# Mutating an antibody Fv against a DUF6894 protein

Our target is a DUF6894 family protein from Sphingomonas.

Target sequence: MSRYYFHREGAGDTSDPAGAELPDDGAVREWAKREALILGIEQIRQQGRLVLGSRVTVTDEDGAEVARVCVGDAIEVHE

Starting heavy (HC) and light (LC) variable domains, each numbered sequentially: VH: QVQLLESGGGLVQPGGSLRLSCAASGFTLDVFVSSWVRQAPGKGLEWVSGIDEVLDSIYYADSVKGRFTISRDNSKNTLYLQMNSLRAEDTAVYYCARISLSLFAEEQKDYWGQGTLVTVSS VL: QSVLTQPPSASGTPGQRVTISCSGSSSYIGYYGVSWYQQLPGTAPKLLIYKNDQRPSGVPDRFSGSKSGTSASLAISGLQSEDEADYYCSATGGNFAEMVFGGGTKLTVL

The two are predicted to dock like this:
Amino acid sequence: MSRYYFHREGAGDTSDPAGAELPDDGAVREWAKREALILGIEQIRQQGRLVLGSRVTVTDEDGAEVARVCVGDAIEVHE
Amino acid sequence: QVQLLESGGGLVQPGGSLRLSCAASGFTLDVFVSSWVRQAPGKGLEWVSGIDEVLDSIYYADSVKGRFTISRDNSKNTLYLQMNSLRAEDTAVYYCARISLSLFAEEQKDYWGQGTLVTVSS
Amino acid sequence: QSVLTQPPSASGTPGQRVTISCSGSSSYIGYYGVSWYQQLPGTAPKLLIYKNDQRPSGVPDRFSGSKSGTSASLAISGLQSEDEADYYCSATGGNFAEMVFGGGTKLTVL
């Protein structure tokens, strides 16, 4: 278990100062993907559009970036 | 105002089945978690099953895994819990809860129904 | 075997400040933080506190929450007779939909 901090970037930057304790890299990526999808949901609801380059980034306690998920990479678009 | 209404509880024999429903009215689209939580008479709250609406992932407590199935019908704005192979220890009031749980939410919104009683007895 | 531990009971007199503790492993308390629910007899739980210390709209400011390490606390100031209820701490489990509850604390207003 380590503490990680999540940041929204690329479309109105915001950070979660409390962070979350997560057991491994898989959990970090899963949480980052979930929060990137929520960011996309909010963009559609509030503005009727997606900013595909907006993203969730994750840093460790030393401030090193350990994950990055763009809204455009988190969504699946089907015809 | 968002309102949740559970139904489908009742008296059933061990080994029997029931299907619970949770209908939502006035519901917003910012719900991220849908859950069933139960409370046996005189006991505390116990999570039973839930759906992560964002990842579309379904989870169960170990005590009900293989016996209960959570599902939803978005066209009816309704959450379901199919309960099979019921046991005496499943006797409880069953609540549905719908929650806007995320790291960046300005405010968490919790919506709970009033509960429906399930009694499993011979 | 609740992974979140609460005292089974607490008491106070009207006007007092009462605290209810909740302790657990960092894995549960560290995710989205700790939530607190009030349950009046015969009713559904009502959210009082989320993310350790945040209060939803409509909850009086005499309810407050805090967290230190693996321990969280609910404080009720200006205790009123209608505060007599069961109180549960809760945290997110290992997945996003799992809710982990403490065993509950019965608060008596004397």

Every structure here is modelled, and every binding outcome is predicted rather than measured.

## 1. LC K51R

The likely effect of LC K51R is that predicted binding gets stronger. The lysine, in CDR-L2, has no steady partner, whereas arginine forms a salt bridge with target D16. Its longer reach and broad charged tip probably suit that carboxylate better. This becomes our working design.

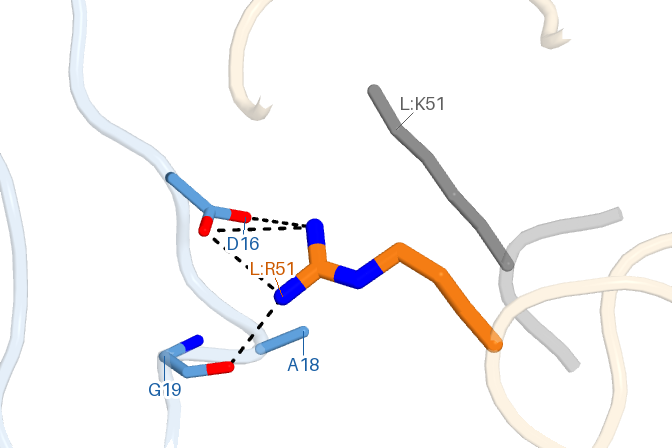
LC K51R near target D16, A18 and G19, with the old side chain gray, the new one orange and target residues blue. Each close-up shows one of several predicted models, with close polar atoms joined by dashes; the text goes by what most predictions agree on, which may be fewer bonds.

## 2. LC Y32W

Now, when it comes to LC Y32W, predicted binding stays about where it was. Both rings, in CDR-L1, rest against target W31, so the larger one seems to add little. Elsewhere, HC L29 gains a backbone hydrogen bond to target R45, while HC D52 loses packing against target R34. We keep tyrosine.

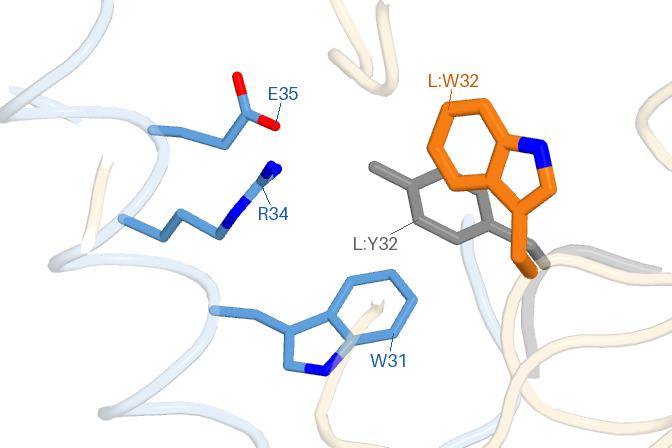
LC Y32W beside target W31, R34 and E35.

## 3. LC Y31N

With LC Y31N, the binder is predicted to grip the target about the same. This CDR-L1 tyrosine touches target L22 and W31, and asparagine keeps only W31. That suggests the L22 contact is dispensable. The working design is unchanged.

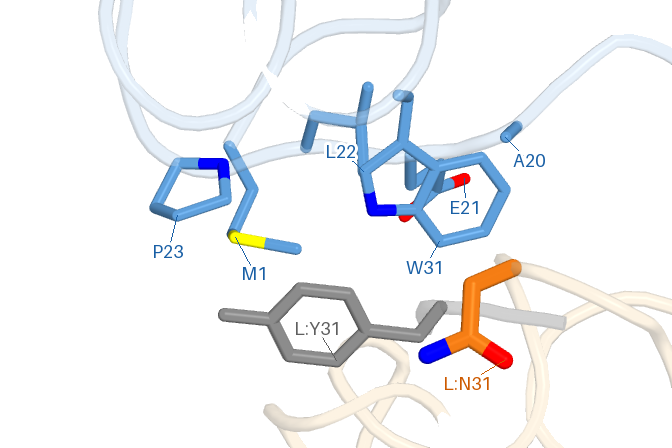
LC Y31N with target M1, A20, E21, L22, P23 and W31.

## 4. LC G30Y

LC G30Y is expected to bind more tightly than the working design. In CDR-L1, glycine offers a backbone-to-backbone hydrogen bond with target E21, while tyrosine lies against target M1 and E21. That packing may help, though simply replacing a flexible glycine could matter too. We carry the mutation forward.

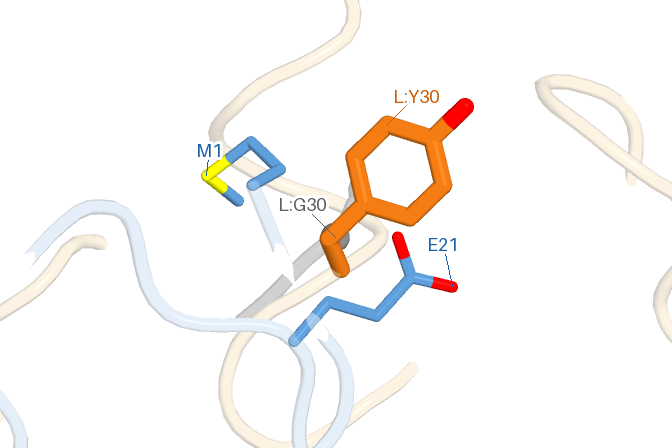
LC G30Y beside target M1 and E21.

## 5. LC F96E

The predicted effect of LC F96E is weaker binding. This CDR-L3 phenylalanine sits against target W31 and R34. Glutamate keeps only W31 and brings its negative charge close to target E30, which probably repels it.

Around it, HC V31 gains contact with target I41 and HC S102 hydrogen-bonds to target E35, but HC F32 leaves target I38 and LC G94 loses its backbone bond to target W31. We keep phenylalanine.

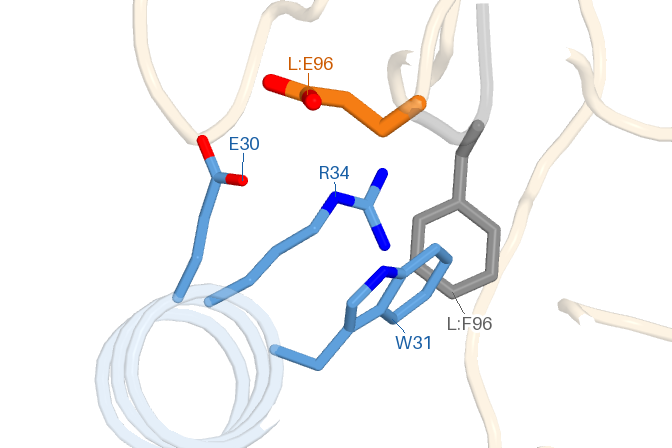
LC F96E with target E30, W31 and R34.

## 6. LC F96I

When it comes to LC F96I, predicted binding gets worse. Isoleucine still touches target W31 and R34, and HC S102 gains a hydrogen bond to target E35, so the contacts alone don't explain the drop. Taken with the glutamate result, it suggests that a flat aromatic ring fits best here. Phenylalanine stays.

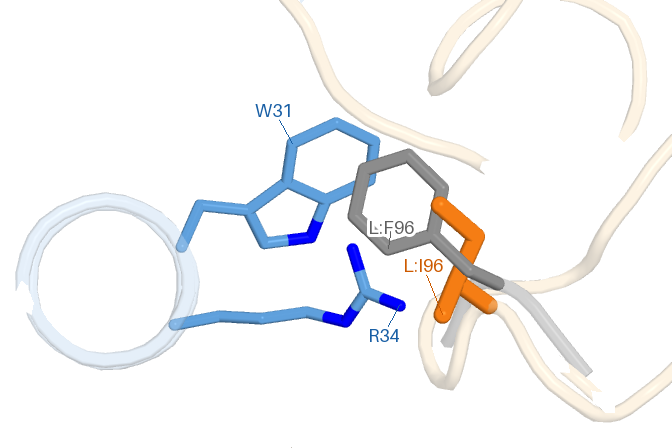
LC F96I beside target W31 and R34.

## 7. HC V54E

With HC V54E, the binder is predicted to grip far worse. Valine, in CDR-H2, nestles against R34, L37 and I38 on the target's helix. Glutamate only grazes these and target I41, plausibly because a charge is poorly suited to this largely greasy patch. HC S102 picks up contacts with target E35 and I38, apparently too little to compensate. We keep valine.

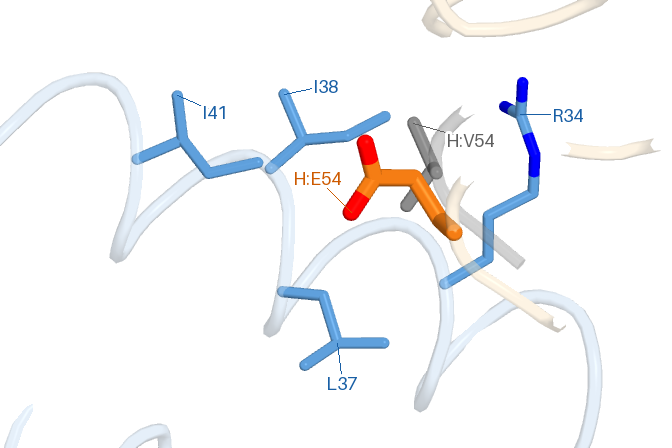
HC V54E with target R34, L37, I38 and I41.

## 8. HC S102N

HC S102N is expected to bind more loosely than the working design. This CDR-H3 serine just brushes target R34, E35 and I38. Asparagine settles against I38, but LC G94 loses its backbone hydrogen bond to target W31. Perhaps the extra bulk shifts the fit across the interface. Serine stays.

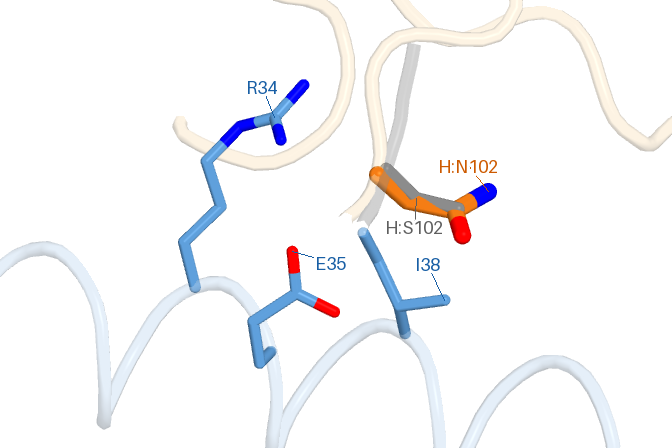
HC S102N near target R34, E35 and I38.

## 9. LC Y32L

The likely effect of LC Y32L is that modelled binding gets neither stronger nor weaker. In the working design, this CDR-L1 tyrosine now only skims target W31, and leucine makes fuller contact. Since tryptophan also makes little difference, the position seems to tolerate various large hydrophobic side chains. We retain tyrosine.

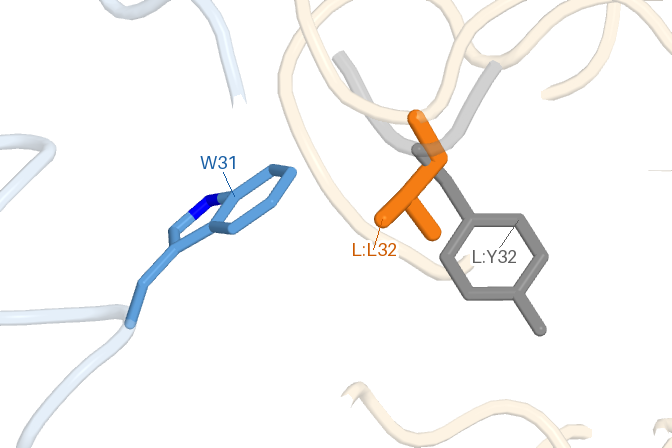
LC Y32L beside target W31.

## 10. HC D52W

Now, for HC D52W, predicted binding gets much worse. The CDR-H2 aspartate lies against target R34 and forms a salt bridge with it. Tryptophan gives up both for contact with target L37.

Although HC S102 gains a hydrogen bond to target E35, HC F32 loses target I38, and HC V54 loses target R34 and I38. The mutation probably costs both a charge pair and the surrounding fit, and we leave it behind.

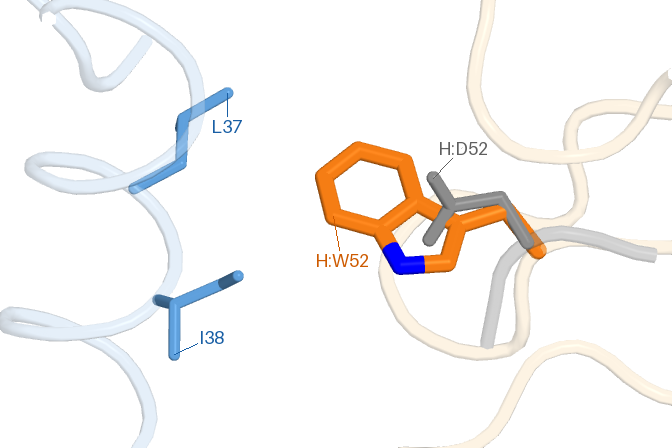
HC D52W near target L37 and I38, with the old binder laid onto the new pose.

## 11. HC L103P

With HC L103P, the predicted grip is far weaker. This CDR-H3 leucine touches target F6, D16, W31 and E35, and its backbone hydrogen-bonds to E35. Proline, which has no backbone NH, loses that bond and both aromatic partners, which probably explains much of the drop.

HC F104 also loses target D16 and LC G94 its bond to target W31, while HC S102 gains one to target E35. We keep leucine.

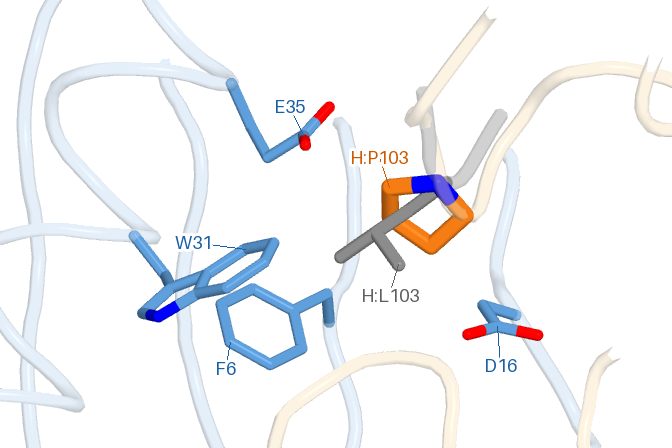
HC L103P with target F6, D16, W31 and E35.

## 12. LC R51K

LC R51K is expected to loosen binding relative to the working design. Returning to lysine in CDR-L2 removes the salt bridge to target D16 and a hydrogen bond to the backbone of target G19. LC G94 also loses its bond to target W31.

In exchange, HC S102 contacts target I38 and LC Y32 hydrogen-bonds to target R34 and E35, seemingly without making up the difference. This agrees with the first trial, and arginine stays.

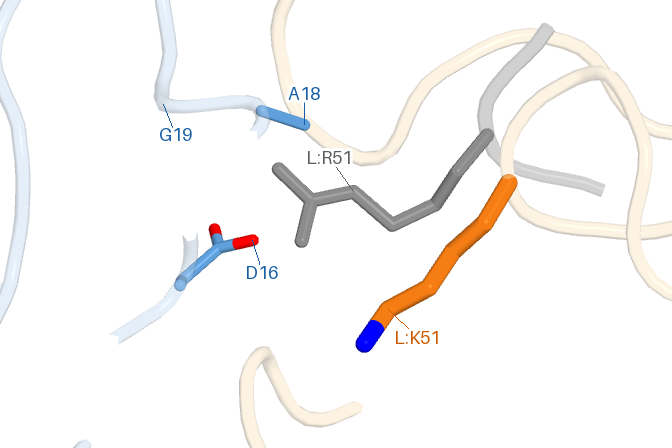
LC R51K near target D16, A18 and G19.

## 13. HC L103T

The predicted effect of HC L103T is much weaker binding. Leucine's packing in CDR-H3 and its backbone bond to target E35 give way to glancing contacts with target R8, E35, I38 and E42. Target R34 loses HC L55's packing and HC L101's backbone bond, and target S15 loses HC F104, though LC F96 gains target E30.

Like proline, threonine misses target F6 and W31, suggesting that leucine's hydrophobic reach matters. We keep it.

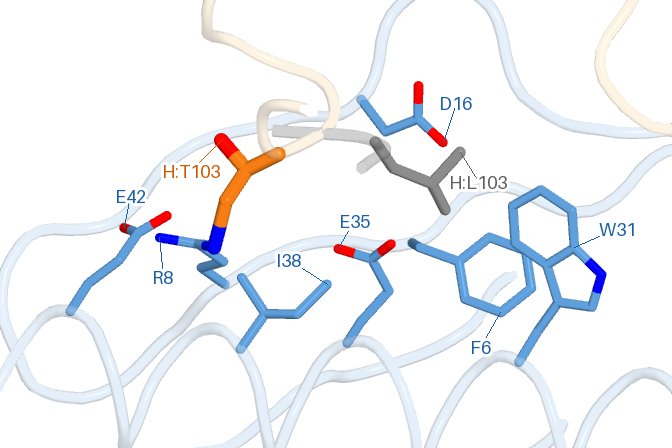
HC L103T with target F6, R8, D16, W31, E35, I38 and E42.

## 14. HC D52E

When it comes to HC D52E, predicted binding stays roughly level. Both acids pack against target R34 from CDR-H2 and form the salt bridge. Set beside the tryptophan result, this suggests that negative charge matters more than its exact reach. We stay with aspartate.

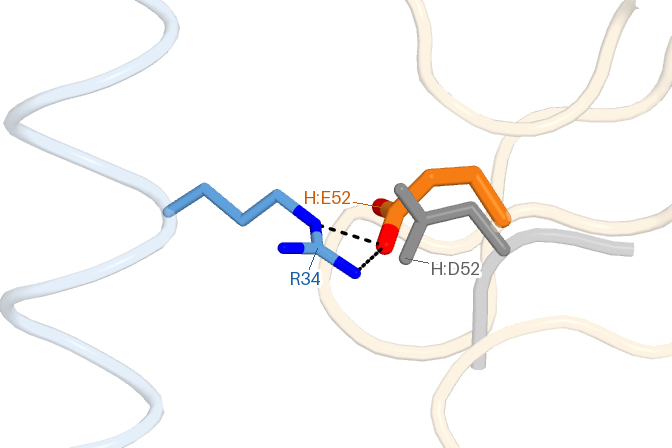
HC D52E beside target R34.

## 15. LC G94L

With LC G94L, the binder is predicted to grip the target better. This CDR-L3 position keeps its backbone hydrogen bond to target W31, and the new side chain meets target P23. That hydrophobic contact plausibly outweighs LC Y31 losing touch with target L22. Leucine joins the working design.

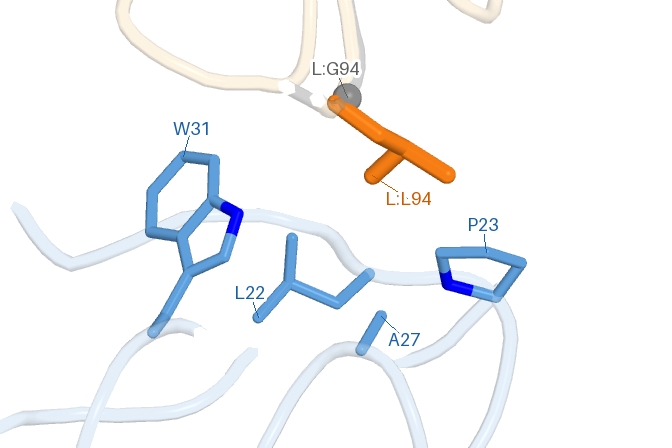
LC G94L with target L22, P23, A27 and W31.

## 16. HC F104Y

HC F104Y is expected to bind less tightly than the working design. The CDR-H3 phenylalanine contacts target strand residues F6, H7, R8, T14, S15 and D16, plus helical E35. Tyrosine adds hydrogen bonds to the backbone of F6 and H7 but loses S15 and D16.

Target D16 also loses its packing with HC L103 and its salt bridge with LC R51. Accommodating the hydroxyl seems to cost more than it returns, so phenylalanine stays.

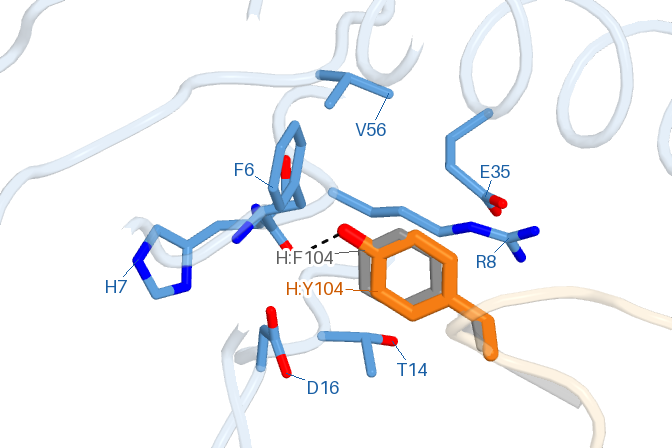
HC F104Y with target F6, H7, R8, T14, D16, E35 and V56.

## 17. LC Y30W

The likely effect of LC Y30W is little change in predicted binding. Tyrosine, in CDR-L1, touches target M1 and E21 and here shares a backbone hydrogen bond with E21. Tryptophan holds no consistent contact, and HC L55 loses target E30. The contacts don't explain why these losses are tolerated. We keep tyrosine.

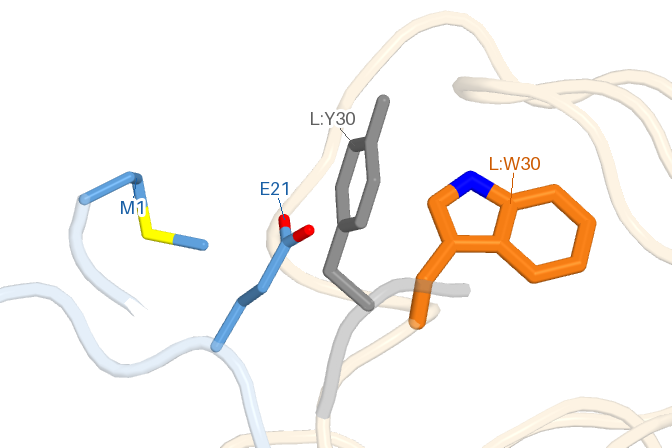
LC Y30W beside target M1 and E21.

## What this target wants

The best design combines LC G30Y, LC K51R and LC G94L. It is predicted to bind far better than the starting design, with a confidently modelled interface.

Final sequences: VH: QVQLLESGGGLVQPGGSLRLSCAASGFTLDVFVSSWVRQAPGKGLEWVSGIDEVLDSIYYADSVKGRFTISRDNSKNTLYLQMNSLRAEDTAVYYCARISLSLFAEEQKDYWGQGTLVTVSS VL: QSVLTQPPSASGTPGQRVTISCSGSSSYIYYYGVSWYQQLPGTAPKLLIYRNDQRPSGVPDRFSGSKSGTSASLAISGLQSEDEADYYCSATGLNFAEMVFGGGTKLTVL

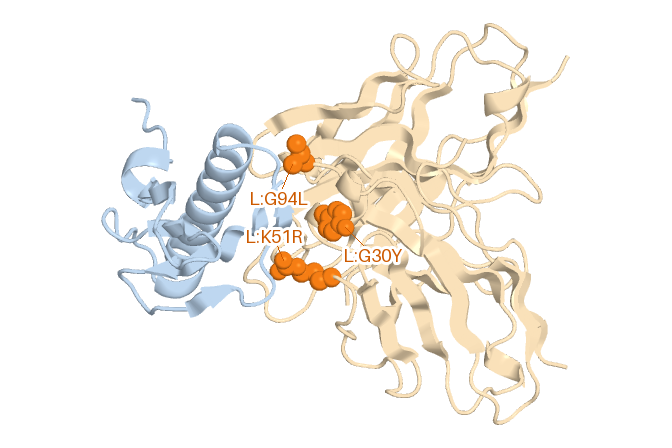
The whole final complex, with the target pale blue, the binder pale orange and side chains that differ from the start as orange spheres.

So, what do the predictions favor? In CDR-H3, they favor leucine at HC 103, reaching target F6 and W31 while its backbone bonds to E35, and phenylalanine at HC 104 against the target's strands. Around target R34, they favor an acid at HC 52, a hydrophobic valine at HC 54 and an aromatic ring at LC 96.

The predicted gains come from the light chain: arginine at LC 51 for target D16, leucine at LC 94 for target P23, and tyrosine at LC 30, where tryptophan does about as well. LC 31 and LC 32 tolerate the replacements tried.

The predictions argue against glutamate at HC 54 or LC 96, isoleucine at LC 96, tryptophan at HC 52, and proline or threonine at HC 103. Even modest additions, asparagine at HC 102 or a hydroxyl on HC F104, are disfavored, apparently because the contacts they make come at the expense of others.